Nanobody edits against a Paenibacillaceae thioredoxin domain-containing protein

The target was a thioredoxin domain-containing protein from Paenibacillaceae, possibly one domain of it.

Target sequence: MPLKEITEQELLQSLDSNQERQAVLFFTPMCGTCQVGERMLEVVEATGRSVPLYKLNINYAPKLREQWRIESVPGVAVMQGGELLHKEYAMRSVDHLFEYLREDKLYPV

Starting nanobody, numbered sequentially along the chain: QVQLVESGGGLVQVGGSLRLSCVVSGSFSNYVLIGWYRQAPGKRREMVADISWSGSLYYAGSVKGRFTISRDNAKKTSYLQMNNVKPEDTGVYYCRLVLFAVYWGQGTQVTVSS

Modelled complex:
């Protein structure tokens, strides 16, 4: 199932109202490696054991791009509320991605 | 080409035990999850147990304490030890592998009789 695309405004509103962990793939439309990364994340989502996953076109995300210093695509950001917990640019394998996206992952406080 | 073959199903008495096996064929070095799902007549397929490549264990509440998932990664095999079985455990048990995609076996029937 394709990842749900979210706008920056929708994500910012979610961060204000939702204290649960979630993750976003930052992408651009003409990015082949982004398409590969999205397919890997679709498998992660299909496990049924990941945090909610979304994608966001970085060209329309100037606030979060600056705030979280998203310097490359594809890039996965894991967050809880407004706090960035993990930023990952290496789309190595599905099992690598699963290890930081699984819903039972413990992040240091 | 990834294929999953379940074995070990059959008839078992209430309170008894049964061990299911799933042998995975194909060329790969690791996986995300391997596990067992089941489907009773008239019900949706439900998770029974999963184990991740790193060793994290997941159980449905209805089987926790009675069933144990294990694996032998060298043999590409997953096991489900079913102890103290109940009539509610009757159904078709499917092996599931998450690797490049989600893969399913054909299923093995488990029937719990009194």

All structures and binding effects described here were predicted by computation; none were measured.

The first design made the edit Leu57Ile in the binder's CDR2, where leucine had no steady contact with the target. The modelled interface improved, and this design became the template. Isoleucine made no steady contact either, but binder Ser52 now packed against target Phe98 and hydrogen-bonded to Glu99, while binder Trp53 settled against target Asp95. Binder Tyr58 lost its hold on target Asp104. The effect was presumably indirect, with the beta-branched side chain adjusting how CDR2 sat.

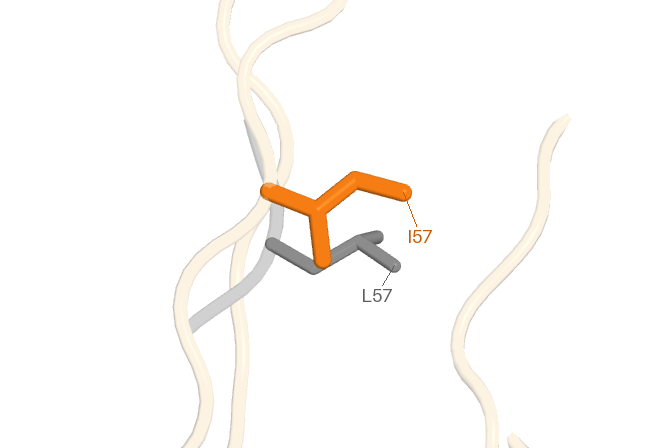
Leu57Ile, with the old side chain gray and the new one orange; target residues, blue in these close-ups, are too distant to appear here. These views use one predicted model apiece and draw its polar contacts as dashes; the text follows the consensus of the predictions, so the two can differ.

Trp53Phe shrank the CDR2 ring that lay against target Asp95. The modelled interface deteriorated. Phenylalanine found no lasting contact, binder Ser52 left target Phe98 and Glu99, and binder Ser54 lost its hydrogen bond to Glu99. The larger indole probably helped seat the whole loop.

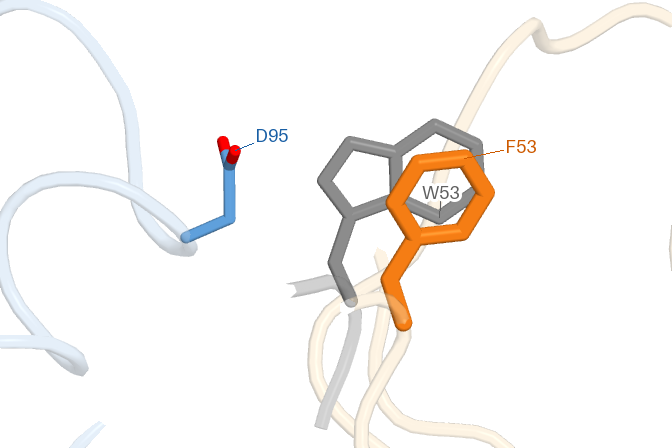
Trp53Phe beside target Asp95.

Arg96Lys changed a CDR3 arginine that hydrogen-bonded to the backbone of target Ala46 and Thr47 and packed against Thr47. Although the charge was kept, the modelled interface deteriorated. Lysine bonded only to Ala46. Binder Asp50 gained packing with target Arg49, but binder Ser52 and Trp53 lost their contacts. Arginine's broad guanidinium group can span neighbouring backbone carbonyls, which lysine's amine likely could not do here.

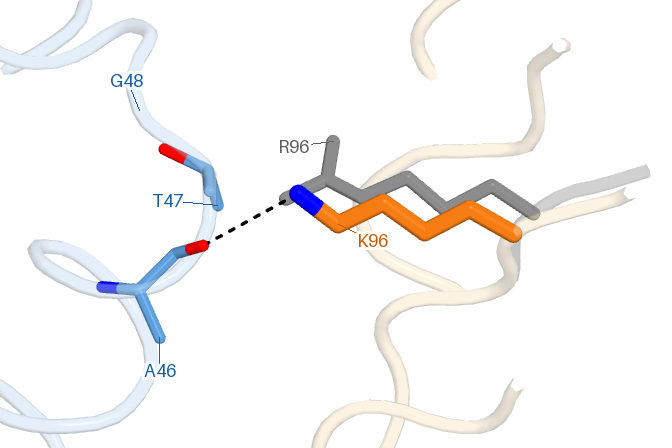
Arg96Lys with target Ala46, Thr47 and Gly48.

Ser52Lys replaced the CDR2 serine that touched target Phe98 and hydrogen-bonded to Glu99. The modelled interface deteriorated sharply, and no reliable binding pose emerged. Lysine might in principle pair with glutamate, but it may have been too long for this spot, and target Arg49 and Arg102 were positive charges nearby.

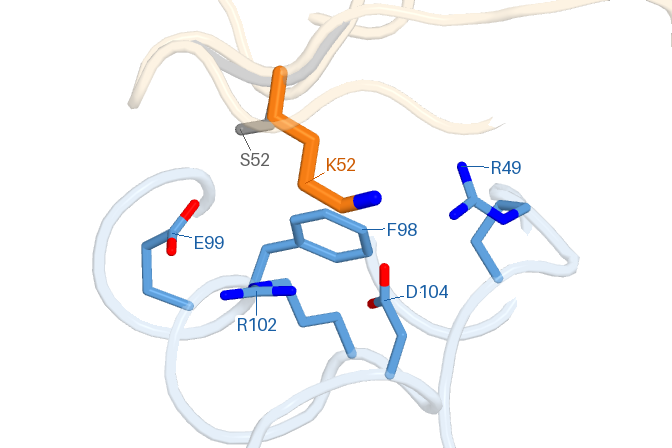
Ser52Lys laid onto the template's pose, with target Arg49, Phe98, Glu99, Arg102 and Asp104.

In Ser56Trp, a CDR2 serine hydrogen-bonded to target Arg102 gave way to a large aromatic residue. A steep deterioration of the modelled interface followed. Tryptophan packed against Arg102 without the hydrogen bond, and binder Tyr58 regained target Asp104. However, binder Asp50 lost its salt bridge with target Arg49, and binder Ser52 lost its contacts. The bulky ring probably displaced the loop.

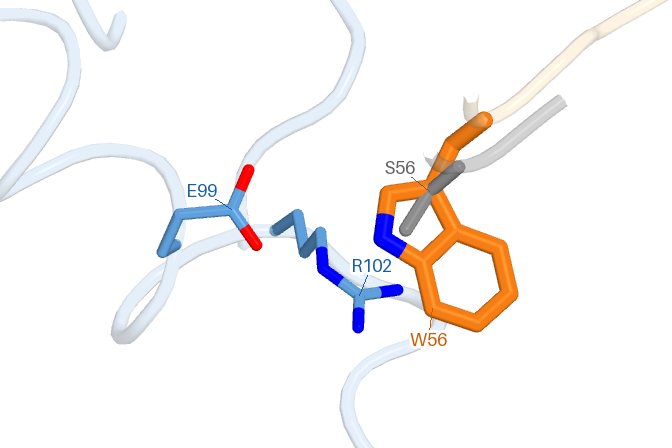
Ser56Trp near target Glu99 and Arg102.

Leu33Ile altered the CDR1 leucine that nestled among target Thr47, Arg49 and Phe98. The modelled interface deteriorated greatly, leaving the nanobody without a dependable placement. These side chains are isomers, so shape seems to have mattered: isoleucine branches closer to the backbone and may have fitted this patch poorly.

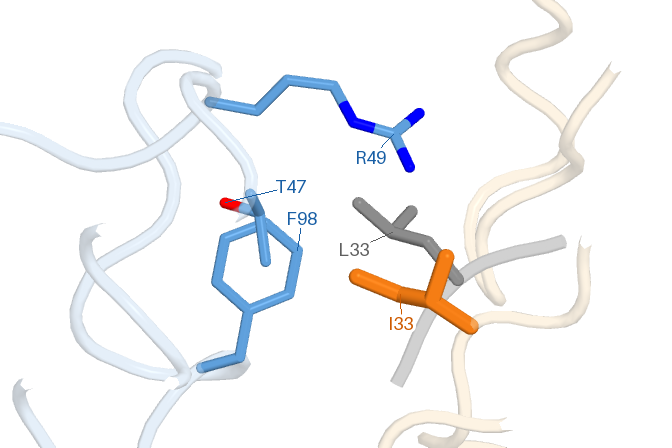
Leu33Ile among target Thr47, Arg49 and Phe98.

Ser56Arg returned to the binder serine that hydrogen-bonded to target Arg102. The modelled interface deteriorated. The new arginine lay against Arg102, bringing like charges together. Binder Tyr58 gained a hydrogen bond to target Asp104, but binder Ser52 and Trp53 came away from the target. Repulsion likely added to the cost of losing serine's bond.

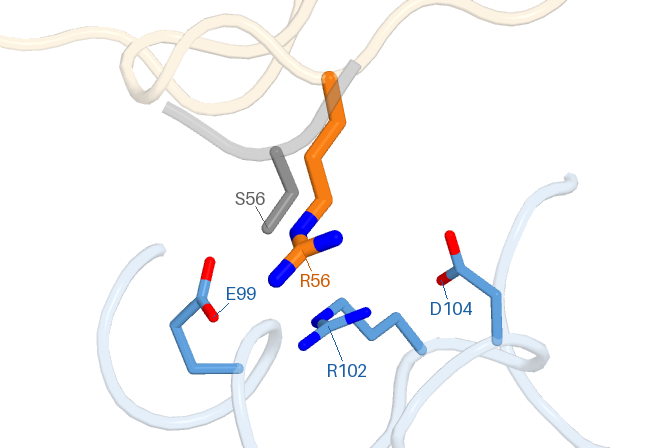
Ser56Arg with target Glu99, Arg102 and Asp104.

Asn30Phe replaced a CDR1 asparagine that hydrogen-bonded to target Asp95. The modelled interface deteriorated severely, and the prediction settled on no clear pose. A phenyl ring cannot supply that bond and is plausibly a poor neighbour for a carboxylate.

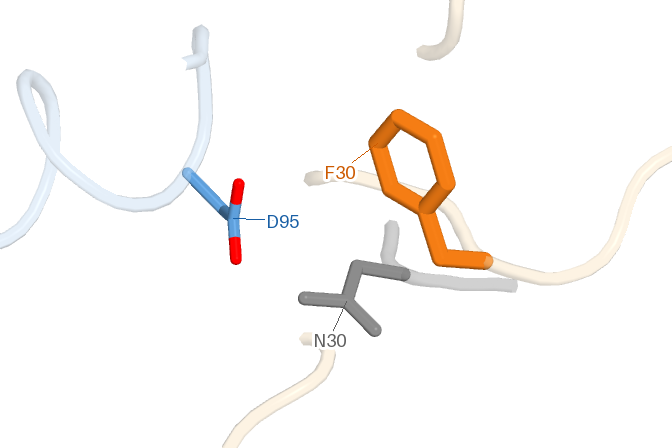
Asn30Phe beside target Asp95.

Val102Ile added a carbon to the binder's CDR3 valine, which rested on target Ala46. Here the modelled interface deteriorated. Isoleucine still touched Ala46, yet binder Ser52 and Trp53, over in CDR2, lost their contacts. The local contacts did not explain this, though extra bulk could have tilted the nanobody.

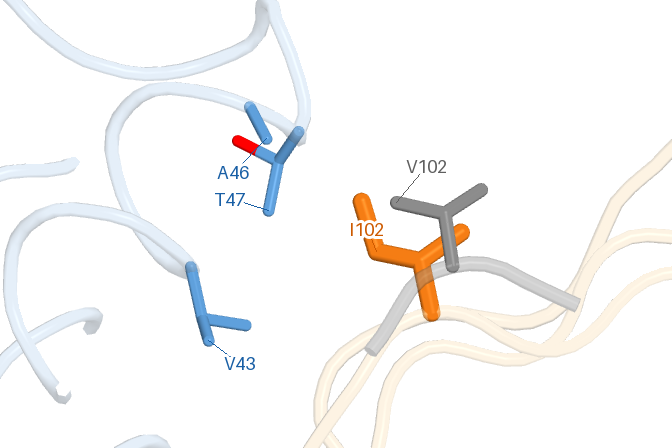
Val102Ile with target Val43, Ala46 and Thr47.

Arg96Trp put an indole in place of the binder arginine that held the backbone of target Ala46 and Thr47. The modelled interface deteriorated heavily, with no trustworthy pose. Rigid, uncharged tryptophan probably could not reproduce arginine's hydrogen bonds.

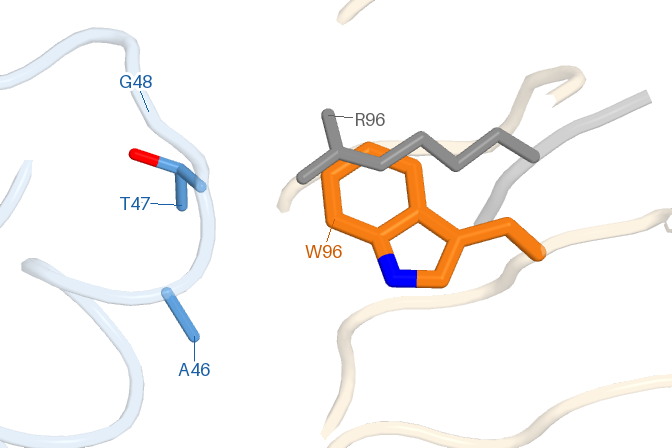
Arg96Trp near target Ala46, Thr47 and Gly48.

Asn30Gly removed the side chain of the binder residue bonded to target Asp95. Again the modelled interface deteriorated greatly and the pose was uncertain. Since glycine adds no bulk, crowding could not account for both edits at this position. This template apparently relied on asparagine, whether for its bond or for the shape of CDR1.

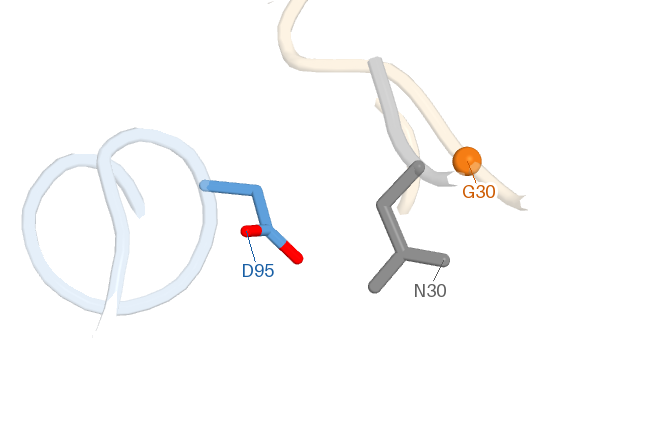
Asn30Gly beside target Asp95.

Ser54Asn changed the CDR2 serine that touched and hydrogen-bonded to target Glu99. The modelled interface deteriorated drastically, and no convincing pose remained to explain why. Asparagine can also donate hydrogen bonds, but perhaps its amide was held in the wrong place for Glu99.

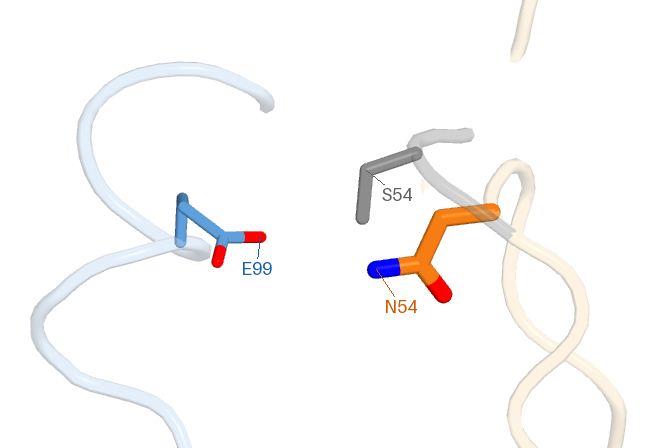
Ser54Asn beside target Glu99.

Arg96Pro exchanged the binder arginine at target Ala46 and Thr47 for proline. The deterioration of the modelled interface was large, and the nanobody could not be placed reliably. Proline has no hydrogen-bond donor, and its ring may also have distorted the base of CDR3.

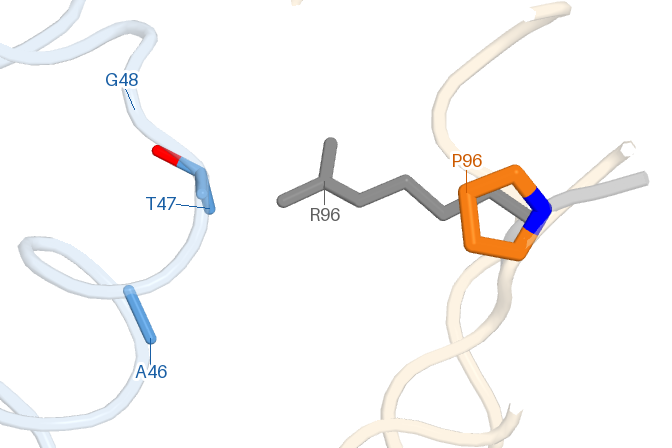
Arg96Pro laid onto the template's pose, with target Ala46, Thr47 and Gly48.

Ser54Asp introduced a negative charge where the binder's serine had bonded to target Glu99. The modelled interface deteriorated. Aspartate formed a salt bridge with target Arg102 instead, while binder Leu33 lost target Arg49 and Phe98, and binder Ser52 also left Phe98. Repulsion from Glu99 and attraction to Arg102 likely shifted the binder, so the salt bridge came at the expense of packing.

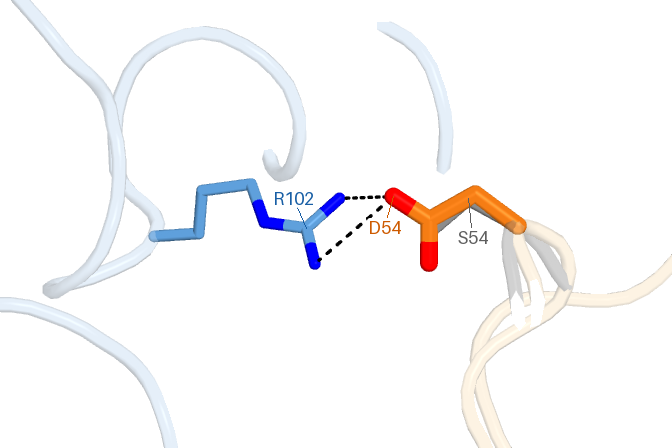
Ser54Asp and target Arg102, with the old binder laid onto the new pose.

Ser56Gly took away the binder hydroxyl at the position bonded to target Arg102. This too made the modelled interface deteriorate. Glycine had no persistent contact, binder Ser52 lost its contacts, and binder Ser54 no longer packed against target Glu99. Tryptophan, arginine and glycine had all given up the bond to Arg102, suggesting that it helped steady CDR2.

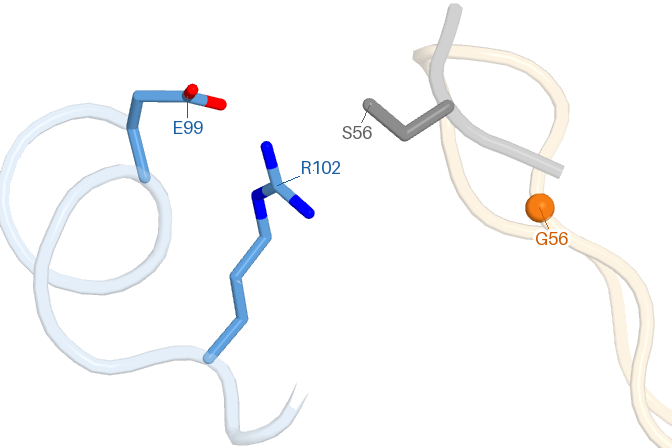
Ser56Gly near target Glu99 and Arg102.

Leu99Val shortened a CDR3 leucine that only grazed target Val43 and Val94. The modelled interface improved, and the edit joined Leu57Ile in the template. Valine just brushed Val43, while binder Asp50 gained packing against target Arg49 and binder Ser56 against target Arg102. The smaller residue may have let the nanobody settle more closely, although its own contacts offered little explanation.

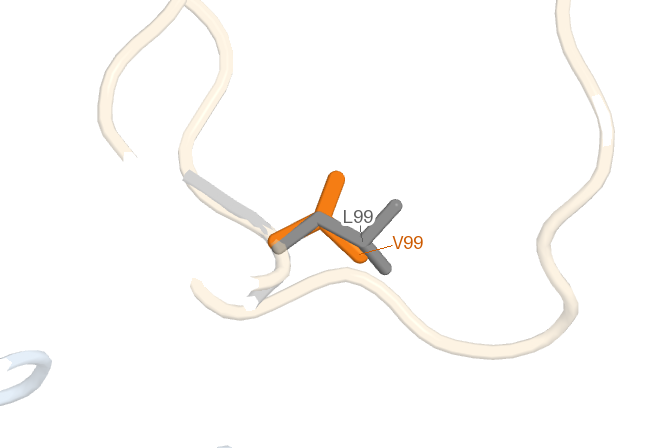
Leu99Val, with no target residue near enough to be drawn.

Ser54Arg placed a long, positive side chain where the binder's serine hydrogen-bonded to target Glu99. The modelled interface improved, and this design became the template. Arginine lay along target Asp95, His96 and Glu99 and formed a salt bridge with Asp95. Binder Ser56 picked up a hydrogen bond to Glu99, while binder Asn30 let go of Asp95. Unlike asparagine or aspartate, arginine had the reach and charge to suit this acidic stretch of helix, and it apparently took over Asn30's role there.

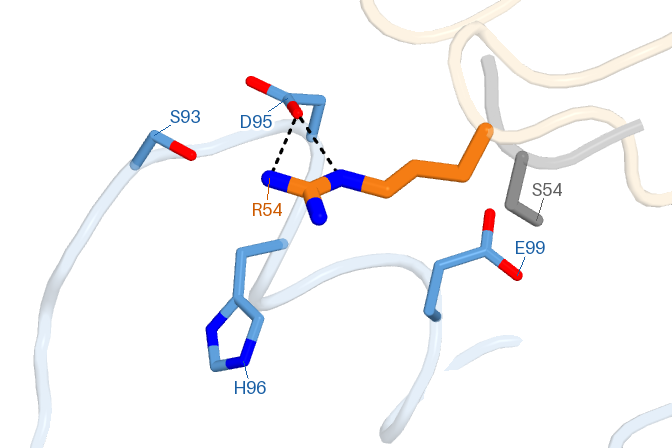
Ser54Arg with target Ser93, Asp95, His96 and Glu99.

Arg96Trp was then tested on the updated template, where the binder's arginine still gripped the backbone of target Ala46 and Thr47. The modelled interface deteriorated sharply. This time there was a pose, with tryptophan against Thr47 but without the backbone bonds. Binder Asn30 regained its bond to target Asp95, but binder Arg54 lost packing with Asp95, and binder Tyr58 with target Asp104. Packing alone seemed unable to replace arginine's hydrogen bonds.

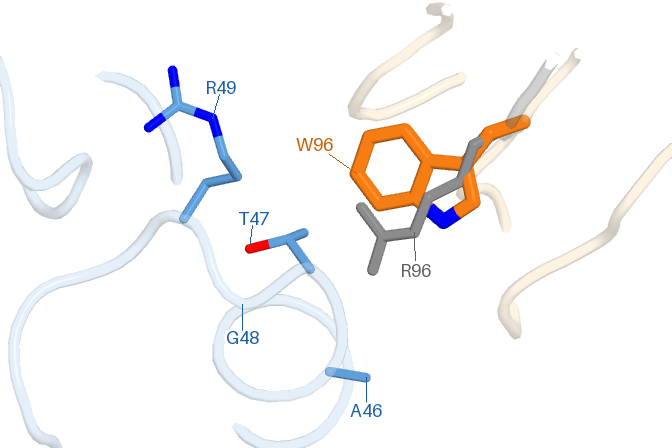
Arg96Trp with target Ala46, Thr47, Gly48 and Arg49.

The best design overall carried Ser54Arg/Leu57Ile/Leu99Val. Its modelled interface was greatly improved over the start and was predicted with confidence.

Final sequence: QVQLVESGGGLVQVGGSLRLSCVVSGSFSNYVLIGWYRQAPGKRREMVADISWRGSIYYAGSVKGRFTISRDNAKKTSYLQMNNVKPEDTGVYYCRLVVFAVYWGQGTQVTVSS

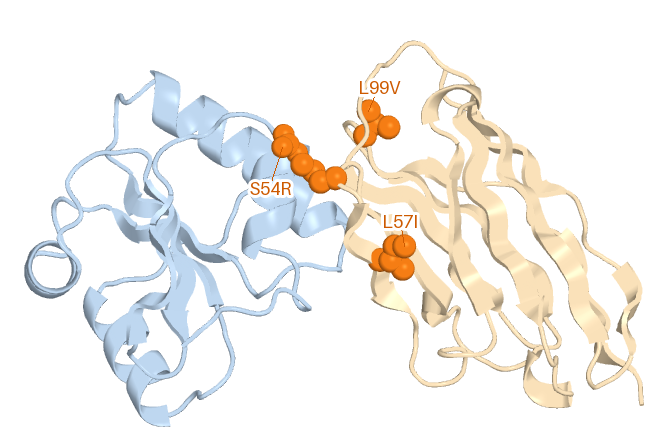
The final complex, with the target pale blue, the binder pale orange and the changed side chains as orange spheres.

For this target, the predictions favored a binder with snug nonpolar packing flanked by well-placed polar groups. Binder Leu33 covered target Thr47, Arg49 and Phe98, supported by binder Val32 on target Val94 and Phe98, binder Val98 on target Thr47, and binder Val102 on target Ala46. Arginine was preferred at binder position 96, where it bonded to the backbone of target Ala46 and Thr47.

In CDR2, the predictions favored serines at 52 and 56 for bonding to target Glu99, with Ser56 also holding target Arg102. They favored tryptophan at 53 and arginine at 54 against the helix bearing target Asp95. Binder Asp50 paired with target Arg49, and binder Tyr58 lay on target Arg49 and Asp104, though neither was varied. Isoleucine at 57 and valine at 99 helped with little or no direct contact.

The predictions argued against long or bulky replacements for the binder's Ser52 and Ser56, glycine at 56, positive charge beside target Arg102, and asparagine or aspartate at binder position 54. Replacing binder Asn30 was also costly, at least before Arg54 was present. Even conservative edits at binder positions 33, 53, 96 and 102 made the modelled interface deteriorate, so side-chain shape appeared to matter as much as chemical class.